Researcher: The surface this nanobody covers combines an N-terminal loop, neighbouring strands and several helices. It belongs to GILT, the gamma interferon inducible lysosomal thiol reductase, from Agaricomycetes.

The target sequence is: MYLPLLTLLFVLVSASPHVPLVDQTASDRTFDSRVPVQLGVMSKCPDALLCESTFNEVLGKVGDKMDLSLVYVAKFDESEPDFGGIICKHGAEECAGNVQQLCIAKYASPDQWWNFVQCQNFEGTAQIGKPSVALKCAEAAQIDWNASGAGQCAGEDGSGKEDEGVDLLRKSVRLAHDLEVTKSCTIIINSRRVCVHDGTWKECEGGHTVNDFVRQINDEYDRLNSFRG

The starting nanobody is: EVQLLESGGGEVQPGGSLRLSCAASGFTLLQFVMSWYRQAPGKQREWVSVIRFNFREEYAESVKGRFTISRDNAKNTLYLQMSSLRAEDTAVYYCVRFRGSGFPDNEDNVDYWGQGTLVTVKP

Modeller: The structures here are computed, so every effect on binding is a prediction, not a measurement. Residues are numbered sequentially along each chain, without an antibody scheme. Each round mutates the working design, meaning the best nanobody so far, and is compared with it.

Researcher: What happens with R56I in CDR2 and S101Q in CDR3?

Modeller: Predicted affinity falls, so the start remains the working design. Binder Arg56 only grazes the target, but Ser101 makes a backbone-to-backbone hydrogen bond with target Arg34 and also bonds to Asp67. The variant has no reliable pose. Glutamine may be too long for the serine's place, though the two mutations cannot be separated.

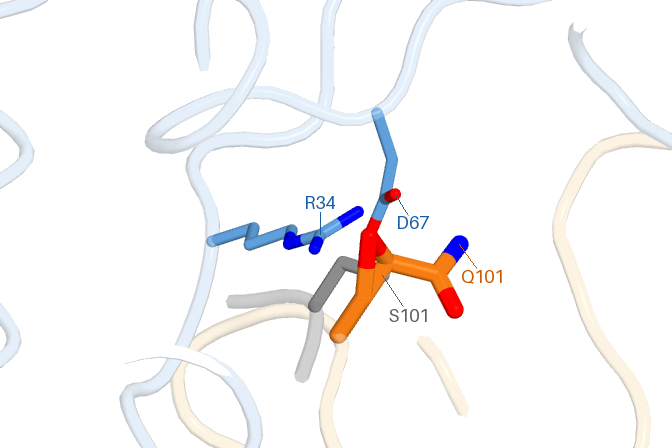
S101Q is shown near target Arg34 and Asp67, with the old side chain gray, the new one orange and target residues blue. These views use one predicted model apiece and draw its polar contacts as dashes; the text follows the consensus of the predictions, so the two can differ.

Researcher: And Q31L, in CDR1?

Modeller: Predicted affinity is about the same, and glutamine stays. Binder Gln31 rests against target Leu179 and Ser191, while leucine keeps only the Leu179 contact. Either side chain seems to offer enough hydrocarbon to cover that helix residue.

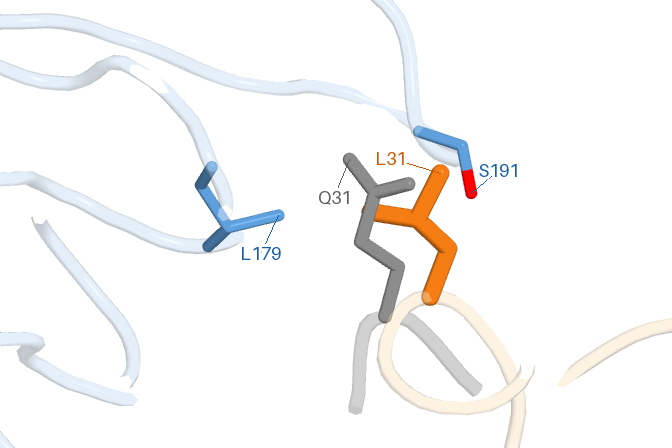
Q31L is shown beside target Leu179 and Ser191.

Researcher: What does N106Q do in CDR3?

Modeller: It leaves predicted affinity essentially unchanged and is not kept. Binder Asn106 hydrogen-bonds to the backbone of target Phe31; the longer glutamine packs against that residue instead, and binder Phe103 gains contact with target Thr30. The new packing may offset the lost bond.

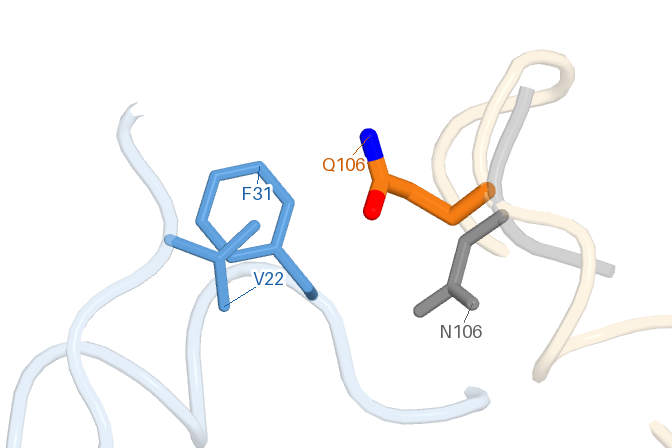
N106Q is shown with target Val22 and Phe31.

Researcher: How about F103S, in the same loop?

Modeller: Predicted affinity rises sharply, and F103S enters the working design. The phenylalanine lies against target Arg29, whereas serine hydrogen-bonds to target Asp32 through both backbone and side chain. Binder Asn109 also gains a bond to Asp32. A small hydroxyl donor appears to suit this acidic loop residue better than an aromatic ring does.

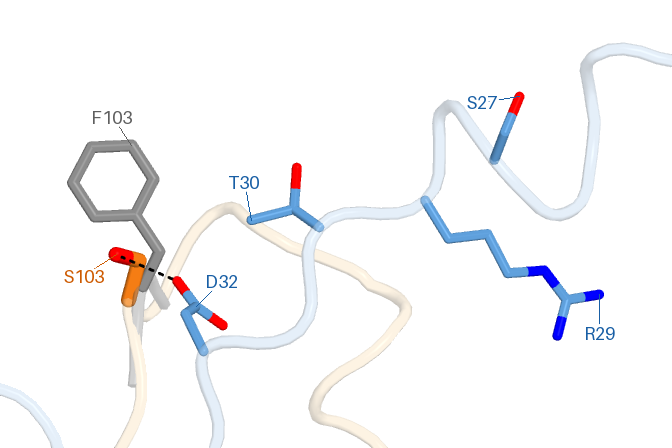
F103S is shown with target Ser27, Arg29, Thr30 and Asp32.

Researcher: What follows from F53L in CDR2?

Modeller: It is expected to enhance affinity and is carried forward. Binder Phe53 touches target Pro36 and Gln38 on a strand, and leucine retains the Pro36 contact. Elsewhere, binder Asp108 gains a salt bridge to target Arg228. The smaller hydrophobic group may let the nanobody settle more comfortably.

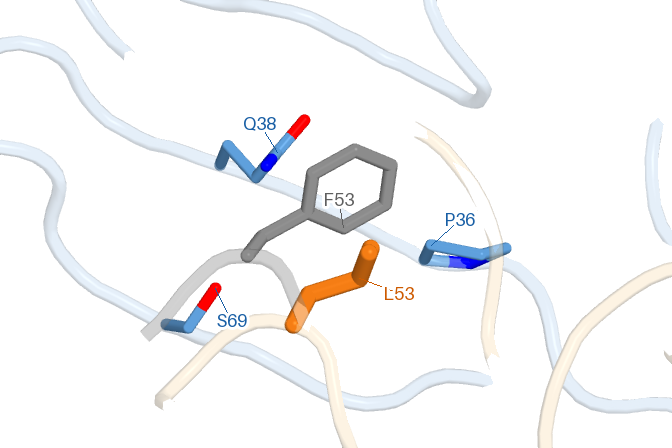
F53L is shown against target Pro36, Gln38 and Ser69.

Researcher: Suppose F55Y in CDR2 comes with D108L in CDR3.

Modeller: Predicted affinity holds level, so neither is adopted. The pose shifts, and binder residue 55 leaves target Leu102, Leu168, Lys171 and Ser172 to touch Leu175 and hydrogen-bond to Asp178. Binder residue 108 loses salt bridges to target Arg29 and Arg228, lying as leucine along Arg29, Thr30 and Phe31. These exchanges may balance out.

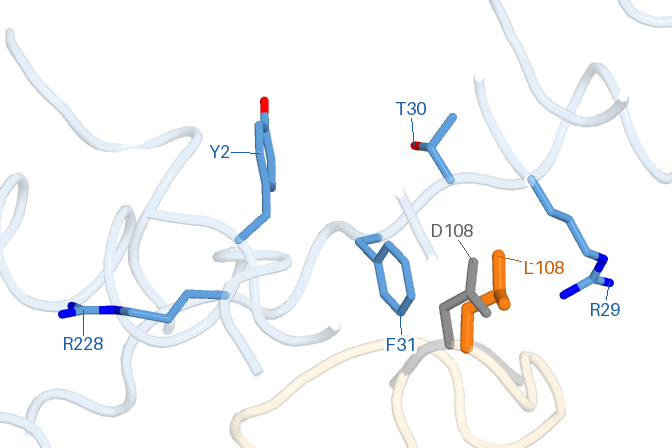
D108L is shown with target Arg29, Thr30, Phe31 and Arg228.

Researcher: Back in CDR1, what about Q31A?

Modeller: Predicted affinity is lower, and the working design keeps Gln31. Alanine loses the packing against target Leu179 and only brushes Ser191. Since leucine is tolerated here, reach probably matters more than the amide group.

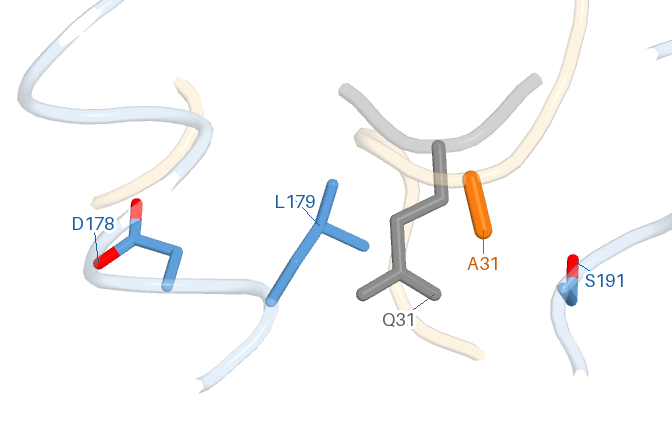
Q31A is shown near target Asp178, Leu179 and Ser191.

Researcher: How does F55Q fare?

Modeller: Predicted affinity hardly moves, and binder Phe55 stays. Glutamine swaps the ring's contacts for a hydrogen bond to the backbone of target Lys171 and packing against Leu175. Among other adjustments, binder Gln31 gains a backbone bond to target Ser191, while binder Leu30 loses target Leu175. Position 55 seems able to meet these helices in several ways.

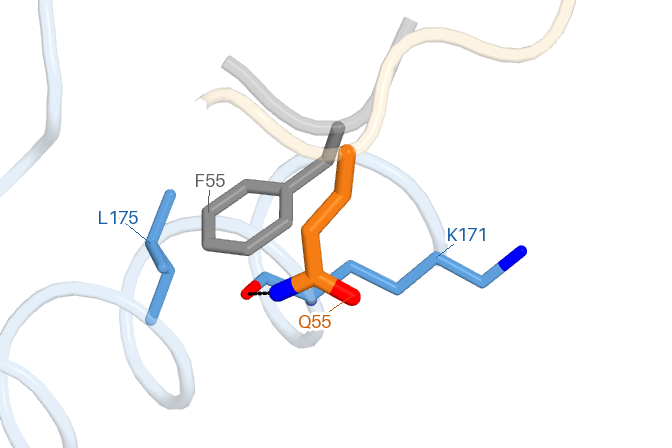
F55Q is shown near target Lys171 and Leu175, with the old binder laid onto the new pose.

Researcher: And L53W?

Modeller: That is expected to reduce affinity greatly, so leucine is retained. Tryptophan extends beyond target Pro36 to Gln38 and Asp67, and the pose shifts. Its bulk may disturb the area where binder Ser101 meets target Asp67. It touches more of the target, yet the predictions prefer leucine to phenylalanine and place tryptophan far behind leucine.

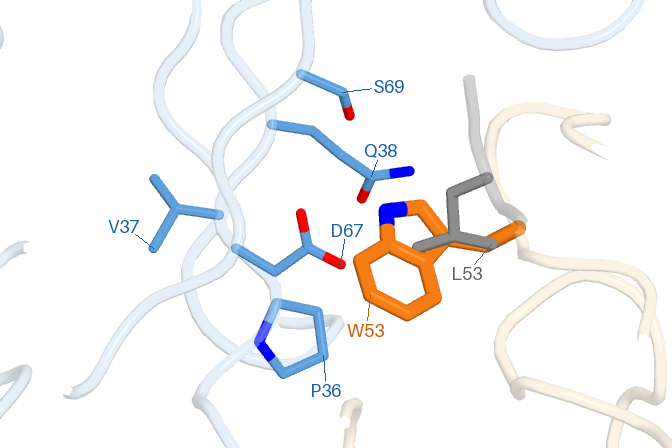
L53W is shown with target Pro36, Gln38 and Asp67.

Researcher: What is the effect of L30V in CDR1?

Modeller: Predicted affinity falls, and the mutation is dropped. Binder Leu30 sits against Leu175 on a target helix, while valine scarcely reaches Leu175 or Asp178. The shorter branch apparently gives up hydrophobic contact with nothing in return.

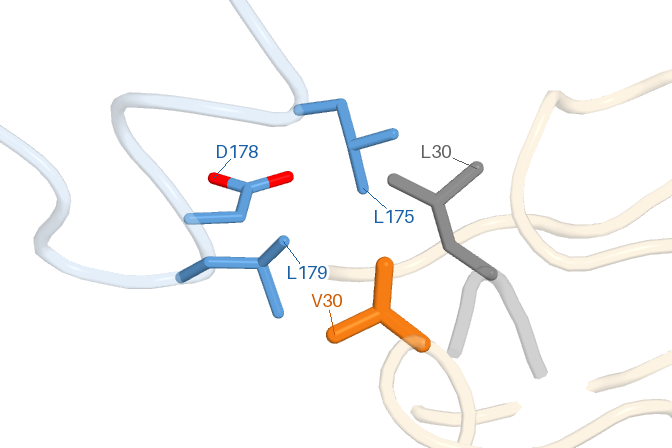
L30V is shown beside target Leu175, Asp178 and Leu179.

Researcher: What about S101P in CDR3?

Modeller: Predicted affinity is far lower, so serine stays. No dependable pose emerges, which leaves the reason to inference. Proline lacks both a backbone NH and a hydroxyl, and it constrains the loop, so it probably cannot reproduce serine's bonds to target Arg34 and Asp67.

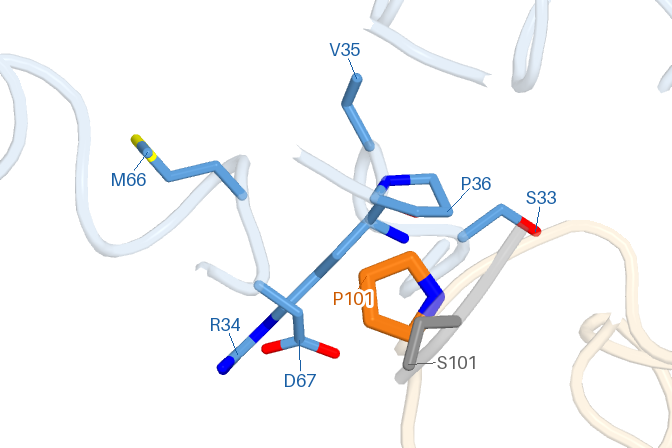
S101P is shown near target Arg34 and Asp67, with the variant laid onto the earlier design's pose.

Researcher: How does a round pairing R56S in CDR2 with G102D in CDR3 turn out?

Modeller: Predicted affinity falls steeply, and both are discarded. In the working design, Arg56 hydrogen-bonds to the backbones of target Ala105 and Ala108, and binder Gly102 skims target Asp32, Arg34 and Asp67. The variant cannot be placed with confidence. Serine may be too short for those bonds, or the new aspartate may be repelled by the target's aspartates.

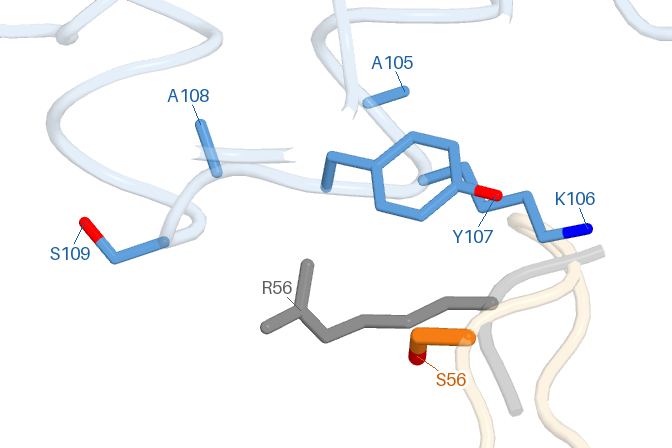
R56S is shown beside the target stretch from Ala105 to Ser109.

Researcher: And R99Y in CDR3?

Modeller: It is expected to reduce affinity, so arginine remains. Binder Arg99 leans on target Leu224. Tyrosine lies against target Arg228 instead, and the salt bridge from binder Asp108 to that arginine disappears. The ring's new contact seemingly does not repay those losses.

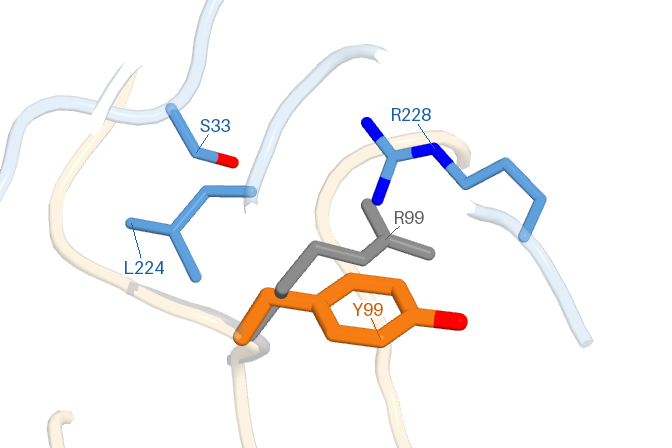
R99Y is shown with target Ser33, Leu224 and Arg228.

Researcher: What does S101K give?

Modeller: Much lower predicted affinity, and the working design is unchanged. Lysine might look like a partner for target Asp67, but the variant has no trustworthy pose. As with glutamine, a long side chain may not fit where the binder's backbone approaches target Arg34.

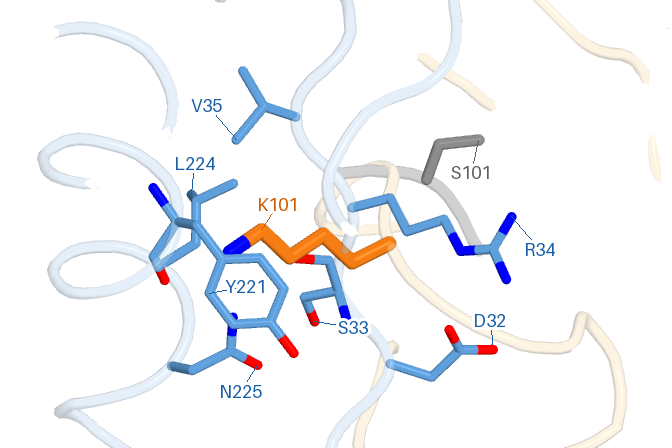
S101K is shown near target Asp32, Arg34 and Leu224, with the variant laid onto the earlier design's pose.

Researcher: What happens with T28I and L30G together in CDR1?

Modeller: Predicted affinity is much higher, and both join the working design. Binder Thr28 has no stable contact, whereas isoleucine packs against target Asp178 and Leu179. Binder Gly30 gives up target Leu175 but forms a backbone hydrogen bond to Gln38. Binder Asn54 and Phe55 gain contacts with target Ala105 and Lys106, respectively, though the salt bridge to target Arg228 is among the losses. Unlike L30V, this pair replaces the lost packing, which may explain the difference, but neither mutation can take the credit alone.

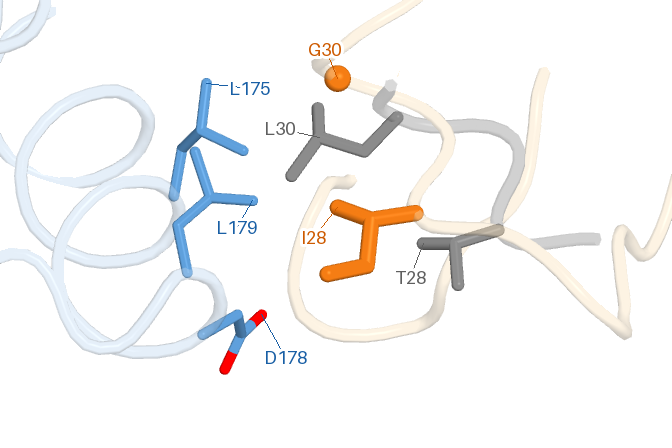
T28I and L30G are shown with target Leu175, Asp178 and Leu179.

Researcher: And F32Y, also in CDR1?

Modeller: Predicted affinity stays about level, so phenylalanine is kept. Binder Phe32 makes only glancing contact with target Ser191, and tyrosine adds a hydrogen bond to it. That bond may merely replace ones made with water.

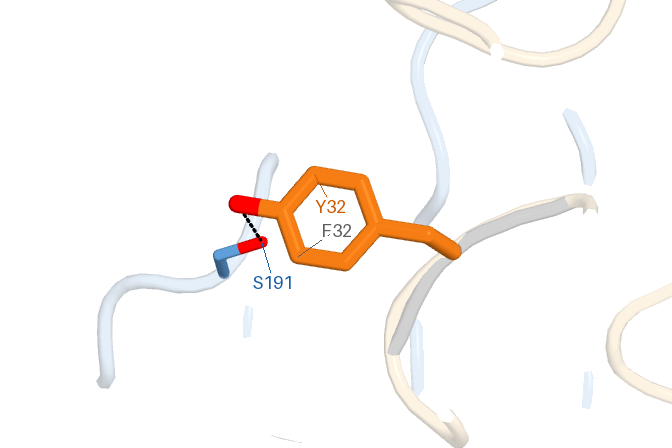
F32Y is shown beside target Ser191.

Researcher: Which design ranks highest overall?

Modeller: The one carrying T28I, L30G, F53L and F103S. Its predicted affinity is far higher than the start's, and its interface is modelled with confidence.

Its sequence is: EVQLLESGGGEVQPGGSLRLSCAASGFILGQFVMSWYRQAPGKQREWVSVIRLNFREEYAESVKGRFTISRDNAKNTLYLQMSSLRAEDTAVYYCVRFRGSGSPDNEDNVDYWGQGTLVTVKP

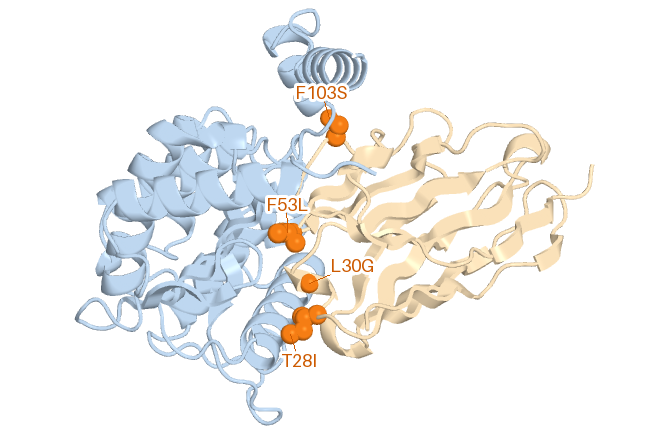
The whole final complex is shown with the target pale blue, the binder pale orange and the side chains that differ from the start as orange spheres.

Researcher: So what does this target want from a binder?

Modeller: The predictions favor small polar residues in CDR3, with Ser101 bonding to target Arg34 and Asp67, and Ser103 to target Asp32. Nearby, they prefer binder Arg99, against target Leu224, to tyrosine. In CDR2 they favor a modest hydrophobic group, Leu53, on target Pro36, while binder position 55 accepts phenylalanine or glutamine. In CDR1 they favor Ile28 and Gly30 as a pair, and a side chain at 31 long enough to reach target Leu179.

They argue against proline or long side chains at binder position 101, tryptophan at 53, alanine at 31, valine as a lone change at 30, and R56S combined with G102D. An extra contact does not by itself raise predicted affinity; side-chain size and room for backbone hydrogen bonds appear to matter more.